# Nanobody edits at the interface with a pyridoxamine 5'-phosphate oxidase domain protein

Target sequence: MHETPDELRELQTLLDASLSRSTDHLRSIISSDNTVGAAQLVDILTGMRVLALSTVTASGEPRISAVDGHFLHGKWVFGTARAAAKARHLAARPAASVAHIQGEELGVFTHGTVEILNPLDGPRADDWPELVAHFKTIYGDDAFDWDAEVVYYRLHPHWMTVFAPNSAQSR

Starting nanobody (VHH) sequence: QVQLQESGGGLVQPGGSLRLSCAASGTDAGRYFVGWYRQAPGKERELVASILFYATADYAESVEGRFTISRDNVKNTLYLQMNSLKPEDTAMYYCRDPPTDSWGQGTQVTVSS

Predicted starting complex, target first:
Amino acid sequence: MHETPDELRELQTLLDASLSRSTDHLRSIISSDNTVGAAQLVDILTGMRVLALSTVTASGEPRISAVDGHFLHGKWVFGTARAAAKARHLAARPAASVAHIQGEELGVFTHGTVEILNPLDGPRADDWPELVAHFKTIYGDDAFDWDAEVVYYRLHPHWMTVFAPNSAQSR
Amino acid sequence: QVQLQESGGGLVQPGGSLRLSCAASGTDAGRYFVGWYRQAPGKERELVASILFYATADYAESVEGRFTISRDNVKNTLYLQMNSLKPEDTAMYYCRDPPTDSWGQGTQVTVSS
């Protein structure tokens, strides 16, 4: 899937606003030489990316677990078993964070709130058929025969930063 | 047809460990969604742990931090490492391939002093 011009502008606005609201220390670390704009970011995040997902328990304790992340239309999409602990955490407290890290070369950090795409007791997200079709191209035609057992989320970001120190040296 | 064979169950003291194995055979074994389930006497079958796609490992809250699911795609084998076992973990443990709704015959885990 390719982002529209409006989606790229929205993502760029998020990246700029996140950095402008950050501490002086973070701004001293993130510069034009070690970050990327929205257009380059969506290219870098093409395909499945393993995410470290942070959720919060009822007692306020953080938990980290891995999920298969797909960056689609400027937002992360991922799934988990409906009976999983992380699904219970997100149902009660939908604030979540994800990170994608590749050694010292790339860090993508996102904070936001999850939306359930395929609730059991309500309408599916409007773009659910598009998402299912997309995932079948990646995982095969029998993917998603487990809809009753797996819940899917979209993370709506309110903050996002990218550290990419080799991005300016492409060539 | 997917065929599943569990092993590794047994009798263990509280606080002990066991490692369960599930050998999968047949077409498309070890696919995108596989898991361990358990059933204690008089209770309904429940999810223990599952793997979705490549990286998504999921756990029931009752076992999180104590159990670890893993998969060897070369051997088509699913594992469940069970640490810090409690009497409430006593159950028949089954591996399952949800896309084909295939179950193994189960392996008994008994945690008793």

The target is a pyridoxamine 5'-phosphate oxidase N-terminal domain-containing protein from Actinomycetes, possibly a single domain of it. The binder's CDR2 lies along the target strands bearing Asp68 and Thr80 and reaches Lys86 in a helix. CDR1 and CDR3 face an aromatic, acidic stretch running from target Tyr139 to Glu149.

Structures and effects on binding all come from a predictive model, not from measurement. Numbering is sequential along each chain rather than by antibody convention. Each design is compared with the working design, the best so far.

## CDR2 and the aromatic patch

Design 1 introduces Phe53Gly and is a far better predicted binder than the start. In CDR2, Phe53 rests against target Tyr139, Phe144, Trp146 and Tyr152, whereas glycine only grazes Asp68 and Tyr139. Binder Thr56 also loses its packing against target Thr80. Lost contacts do not explain the gain, but the ring may crowd the site, or glycine may allow a more favorable turn. The edit is carried forward.

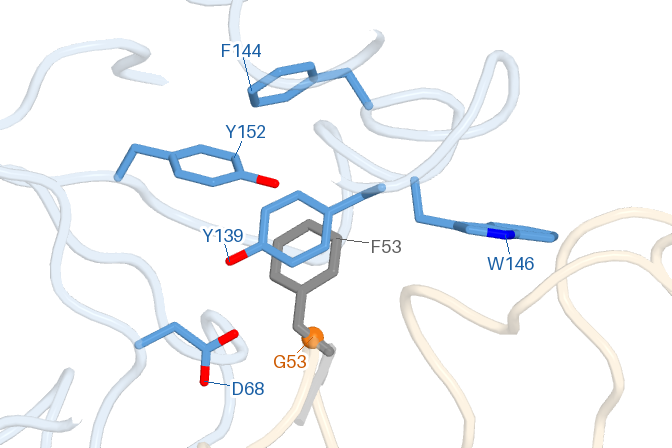
Phe53Gly with target Asp68, Tyr139, Phe144, Trp146 and Tyr152, showing the old side chain in gray, the new in orange and target residues in blue. Each close-up shows one of several predicted models, with close polar atoms joined by dashes; the text counts only contacts that most of the models share.

Design 2 combines Phe33Val, Gly53Pro and Pro98Gln and is much less likely to bind, by the model, which cannot place it reliably. In the working design, Phe33 of CDR1 meets target Ala81, Trp146, Glu149 and Val150, and Pro98 of CDR3 leans on Trp146. Valine may cover too little of this surface, or proline may restrict the CDR2 turn. The edits are dropped.

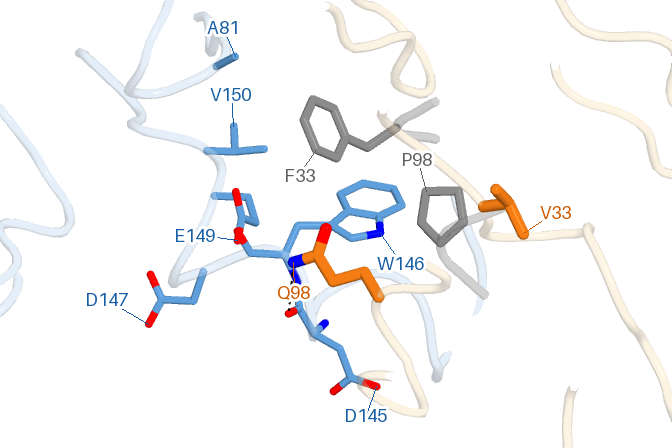
Pro98Gln and Phe33Val near target Ala81, Trp146, Glu149 and Val150.

Asp101His makes design 3 a poorer predicted binder and is not kept. Asp101 in CDR3 has no persistent target contact, while histidine lies against target Trp146. The added contact does not account for the decline.

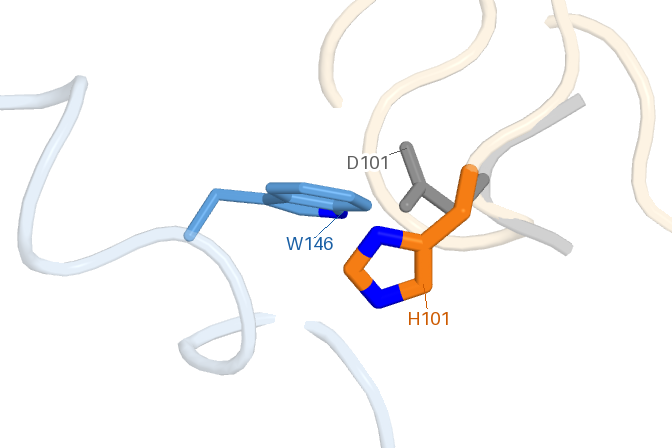
Asp101His beside target Trp146.

In design 4, Leu52Gln, Ala55Gly and Arg96Ile are predicted to destabilize the complex greatly, and no reliable arrangement emerges. The edits put a polar group where Leu52 meets target Gly79, Thr80 and Val150, delete the methyl group facing target Val50, and remove the CDR3 salt bridge to target Glu149. Any of these could contribute, and none is kept.

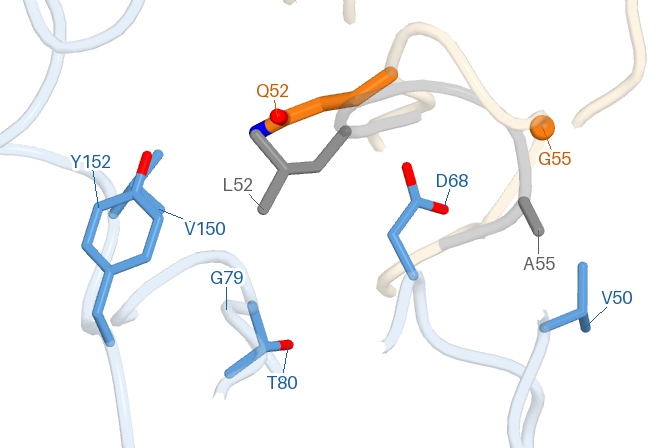
Leu52Gln and Ala55Gly, laid onto the earlier design's pose, with target Val50, Asp68, Gly79, Thr80 and Val150.

With Leu52Tyr, Tyr54Ile and Pro99Tyr, design 5 is less likely to bind, by the model. Tyr52 trades target Thr80 for Trp146 and Tyr152, hydrogen bonding to the latter. Ile54 keeps target Met48 and Asp68 but loses Tyr139. Tyr99 rests on target Asp142 and Asp145, where proline only skims Asp142 and Trp146. The new rings may fit less well than their contacts suggest, though no edit is isolated. The working design stands.

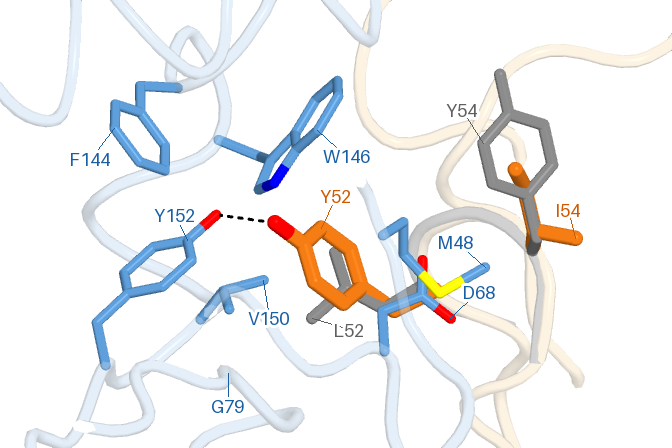
Leu52Tyr and Tyr54Ile with target Met48, Asp68, Trp146, Val150 and Tyr152.

Design 6, Tyr54Phe, is about as good a predicted binder as the working design and is not adopted. Phenylalanine retains the packing against target Met48 and the backbone hydrogen bond to Asp68, but loses Tyr139. The hydroxyl and that contact appear dispensable here.

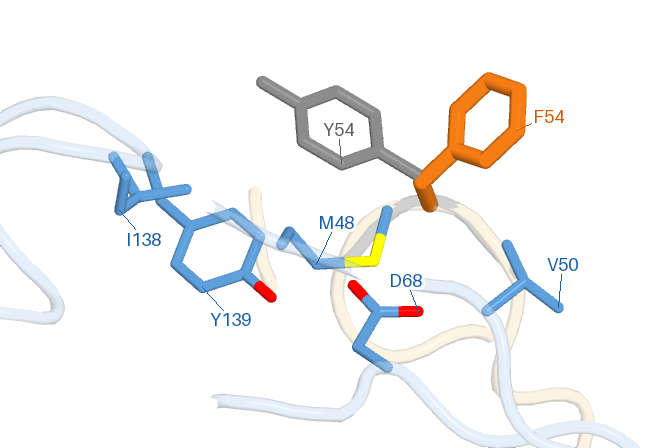
Tyr54Phe among target Met48, Val50, Asp68, Ile138 and Tyr139.

## The CDR3 base and the polar contacts of CDR2

Design 7 carries Asp101Ile and is a far poorer predicted binder, with no dependable placement on the target. Since histidine and isoleucine both fare worse than an aspartate lacking stable target contacts, Asp101 may help through CDR3 shape or overall charge. It stays.

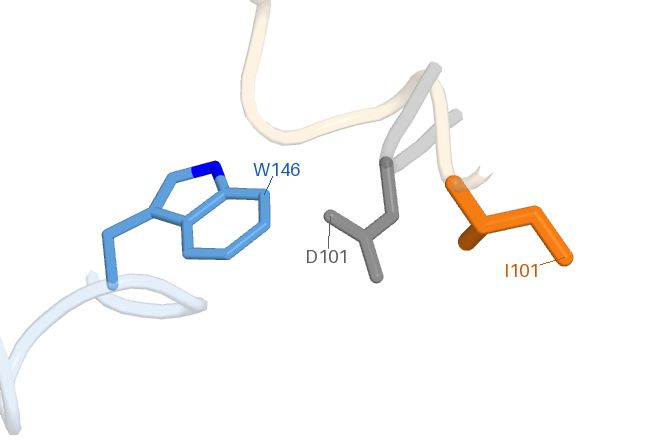
Asp101Ile, laid onto the earlier design's pose, near target Trp146.

Gly30Asp, Asp58Ile and Arg96Leu leave design 8 much less likely to bind, by the model, and its position is unresolved. Gly30 in CDR1 only brushes target Tyr139. Asp58, however, hydrogen bonds to target Thr80 and the Ala81 backbone and pairs with Lys86, while Arg96 pairs with target Glu149. Aliphatic side chains cannot supply these polar interactions, a plausible cause of the decline. The set is discarded.

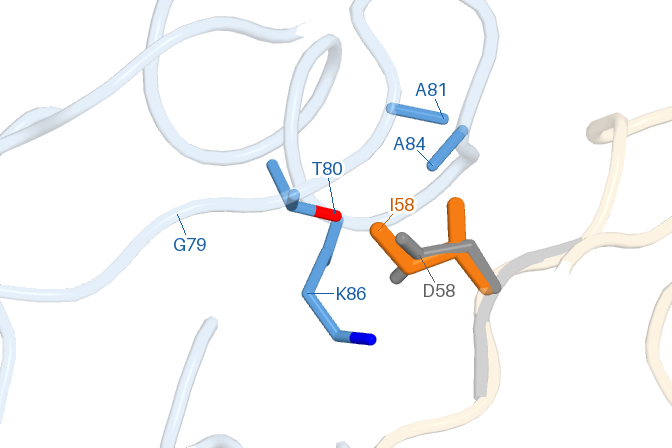
Asp58Ile, laid onto the earlier design's pose, with target Thr80, Ala81, Ala84 and Lys86.

Thr56Asp, in design 9, is predicted to destabilize the complex. This CDR2 threonine hydrogen bonds to both the backbone and side chain of target Asp68. Aspartate instead bonds to target Thr80 and forms a salt bridge with Lys86. Elsewhere, binder Ala57 loses its backbone bond to target Lys86, and binder Leu47 and Asp58 lose packing against target Ala83 and Thr80, respectively. The new ion pair apparently does not repay the disrupted network, and threonine is retained.

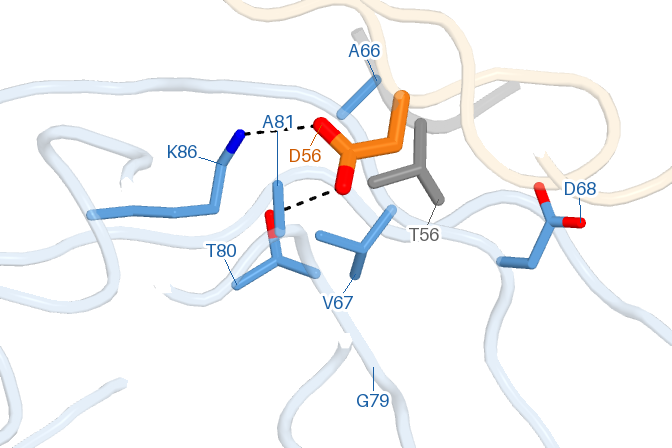
Thr56Asp with target Val67, Asp68, Thr80 and Lys86.

Design 10 joins Thr56Gln, Asp58Ala and Pro99Ala and is a much poorer predicted binder, for which the model finds no convincing complex. Pro99 makes only glancing contact, so the likelier cause is disturbance of the CDR2 bonds to target Asp68, Thr80 and Lys86, although the effects are not separated. Nothing is carried forward.

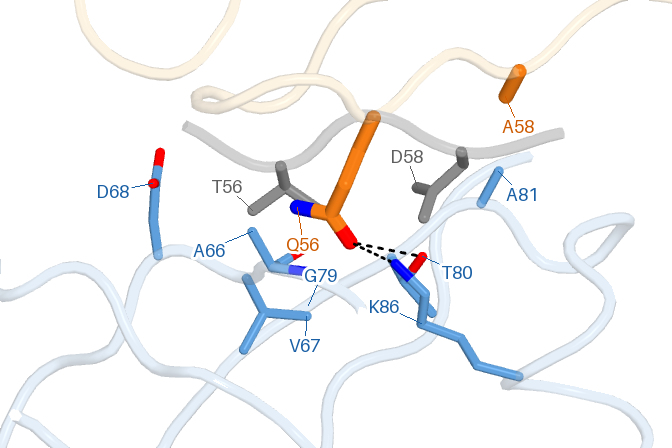
Thr56Gln and Asp58Ala with target Val67, Asp68, Thr80, Ala81 and Lys86.

In design 11, Ser50Ala, Leu52Gly and Ala57Pro are predicted to destabilize the complex severely, leaving its geometry uncertain. Within CDR2, Ser50 scarcely reaches target Ala81, but glycine removes the leucine side chain facing target Val150. Proline, which has no amide hydrogen and constrains the backbone, could disturb the bond from position 57 to target Lys86. The working design is unchanged.

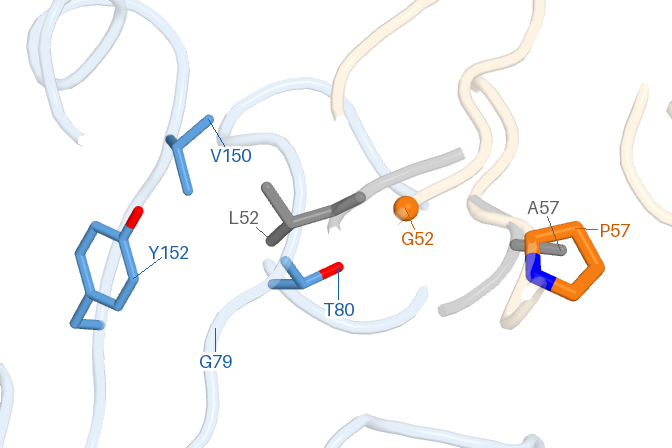
Leu52Gly and Ala57Pro, laid onto the earlier design's pose, with target Gly79, Thr80, Val150 and Tyr152.

## The target's Asp68 strand and Asp142 loop

Design 12 combines Ala55Ser, Ala57Leu, Pro98Ile and Pro99Gln and is more likely to bind, by the model. Ser55 keeps alanine's contacts and adds hydrogen bonds to the target backbone at Val67 and Asp68 and to the Asp68 side chain. Leu57 preserves the backbone bond to target Lys86. Ile98 touches target Glu149 as well as Trp146, and Gln99 replaces proline's faint contacts with a hydrogen bond to target Asp142 and packing against Ala143 and Trp146.

Other binder residues adjust: Phe33 exchanges target Glu149 and Val150 for Tyr139, and Tyr37 loses its bond to target Glu149. The new polar contacts may explain the gain, but no single edit can be credited. All four enter the working design.

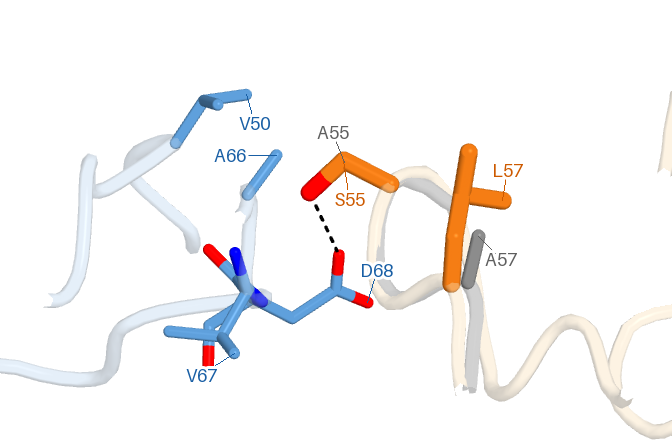
Ala55Ser and Ala57Leu with target Val50, Ala66, Val67 and Asp68.

Asp28Gly leaves design 13 about equally likely to bind, by the model, and is not adopted. Neither residue at this CDR1 position holds a lasting target contact. Shifts elsewhere, including a regained bond from binder Tyr37 to target Glu149 and a lost one from binder Gln99 to target Asp142, have no clear net effect.

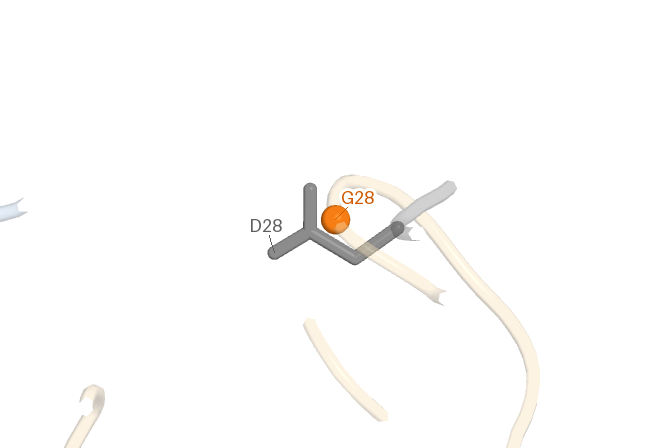
Asp28Gly, with no target residue close enough to be drawn.

Design 14, Gln99Leu, is a poorer predicted binder. Leucine lies against target Asp142 and Trp146 but gives up the hydrogen bond to Asp142 and the contact with Ala143. This acidic loop seems to prefer a flexible polar partner, and glutamine remains.

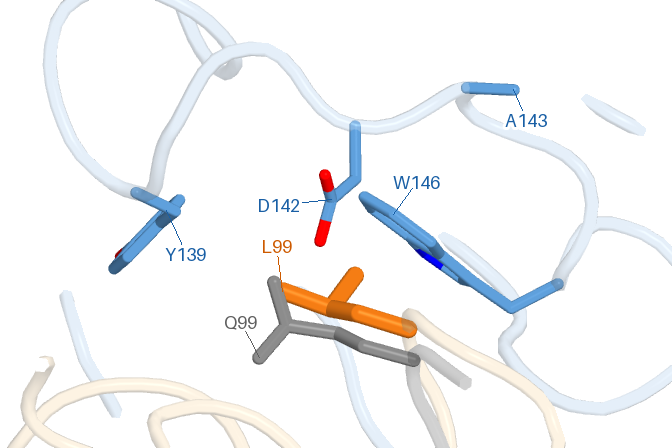
Gln99Leu with target Tyr139, Asp142, Ala143 and Trp146.

In design 15, Tyr32Leu, Gln99Arg and Thr100Ser are predicted to stabilize the complex. Leu32 meets target Tyr139 as tyrosine does, and position 100 still has no persistent contact. Arg99 leaves target Ala143 and Trp146, forms a salt bridge with Asp142, hydrogen bonds to the Tyr139 and Gly140 backbone, and lies against Phe144. Binder Phe33 and Ile98 also gain target Phe144, while losses include the salt bridge from framework Glu61 to target Arg88. Arginine's reach and charge plausibly suit the loop, though it is not tested alone. This becomes the working design.

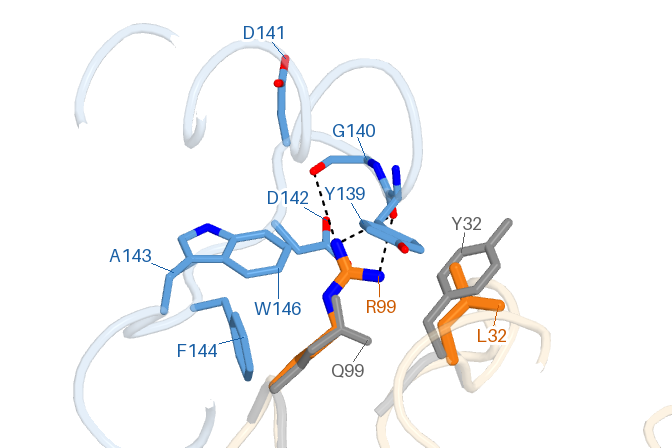
Gln99Arg and Tyr32Leu with target Tyr139, Gly140, Asp142 and Phe144.

## The surface around target Val50

Phe33His, Leu52Met and Ser55Tyr make design 16 a far poorer predicted binder. His33 loses target Tyr139 and bonds to Asp141, while Met52 leaves target Thr80, Ala81 and Val150 for Phe144. Tyr55 adds target Met48 but, of serine's hydrogen bonds, keeps only that from its own backbone to Asp68. Binder Arg99 also loses its bonds to the target backbone. The combination appears to unsettle both CDR2 and CDR3 and is dropped.

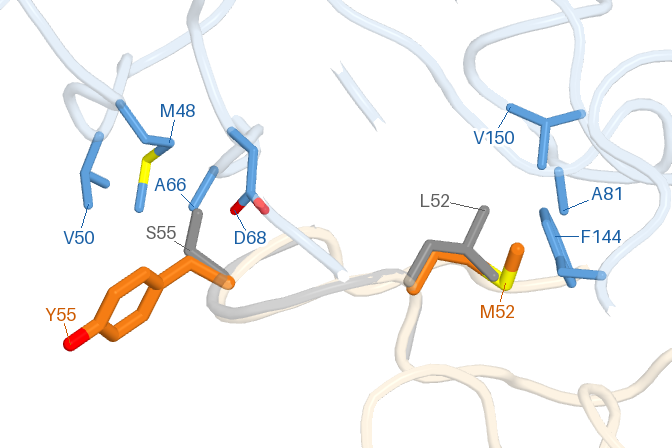
Ser55Tyr and Leu52Met with target Met48, Val50, Asp68, Ala81, Phe144 and Val150.

Design 17 carries Ser55Asp alone and is much less likely to bind, by the model, which yields no trustworthy placement. Serine's hydroxyl can donate a hydrogen bond to target Asp68, whereas a larger, negatively charged group would probably crowd and repel it. Serine is kept.

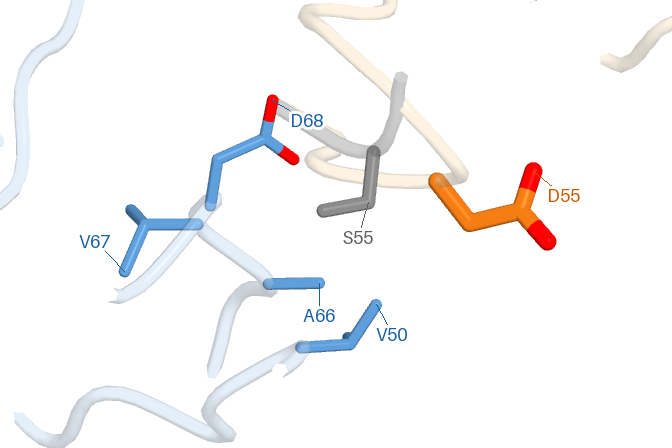
Ser55Asp with target Val50, Ala66, Val67 and Asp68.

In design 18, Phe33Pro, Tyr54His, Ser55Phe and Ile98Lys are predicted to destabilize the complex greatly. Pro33 loses the target's aromatic patch, and His54 loses target Met48 and the bond to the Ile138 backbone. Phe55, like tyrosine, gains target Met48 at the expense of serine's side-chain bonds. Lys98 trades target Phe144 for Trp146 and forms a salt bridge with Glu149, apparently too little to compensate. These edits are not kept.

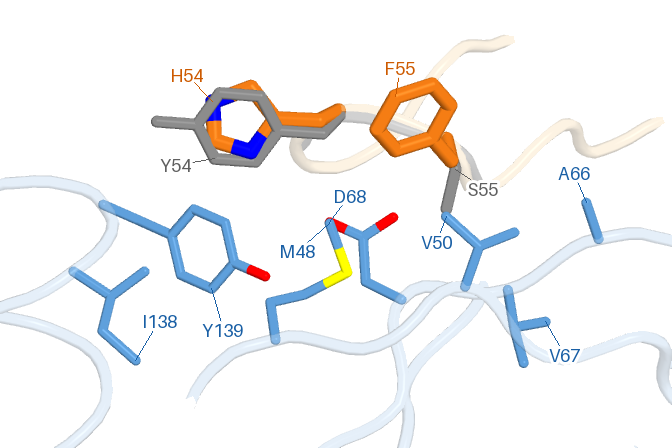
Ser55Phe and Tyr54His with target Met48, Val50, Asp68, Ile138 and Tyr139.

## The whole interface

Design 15 is the best overall and a far better predicted binder than the start, with a confidently modelled interface. It carries Tyr32Leu, Phe53Gly, Ala55Ser, Ala57Leu, Pro98Ile, Pro99Arg and Thr100Ser.

Final sequence: QVQLQESGGGLVQPGGSLRLSCAASGTDAGRLFVGWYRQAPGKERELVASILGYSTLDYAESVEGRFTISRDNVKNTLYLQMNSLKPEDTAMYYCRDIRSDSWGQGTQVTVSS

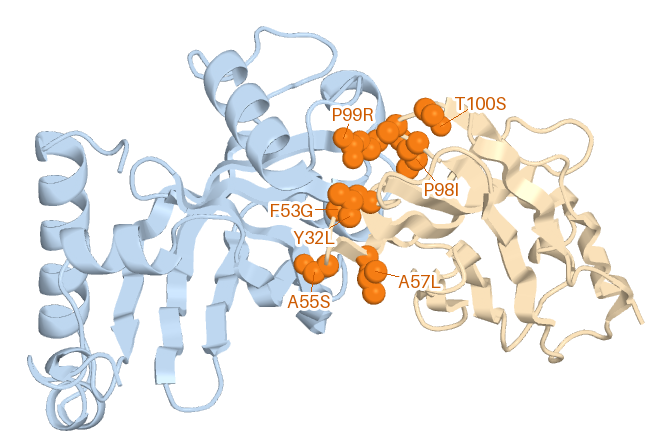
The final complex, with the target in pale blue, the binder in pale orange and side chains that differ from the start as orange spheres.

The predictions favor a CDR2 that lies close along the target strands. Glycine at binder position 53 is the only edit shown to help by itself. Small hydroxyl side chains at 55 and 56 suit target Val67 and Asp68, aspartate at 58 suits target Thr80 and Lys86, and the backbone at 57 and 59 bonds to the adjoining helix. Leucine at 52 and either tyrosine or phenylalanine at 54 cover target Val150 and Met48, respectively.

Against the aromatic, acidic stretch, the predictions favor hydrophobic binder residues at 32, 33 and 98, with arginines at 96 and 99 facing target Glu149 and Asp142. These preferences, like those at 52 and 58, rest mainly on combined edits.

The predictions disfavor aspartate at binder positions 55 or 56, leucine at 99, and histidine or isoleucine in place of Asp101. Bulky rings are also disfavored at 53 and probably at 55, even where they add contacts.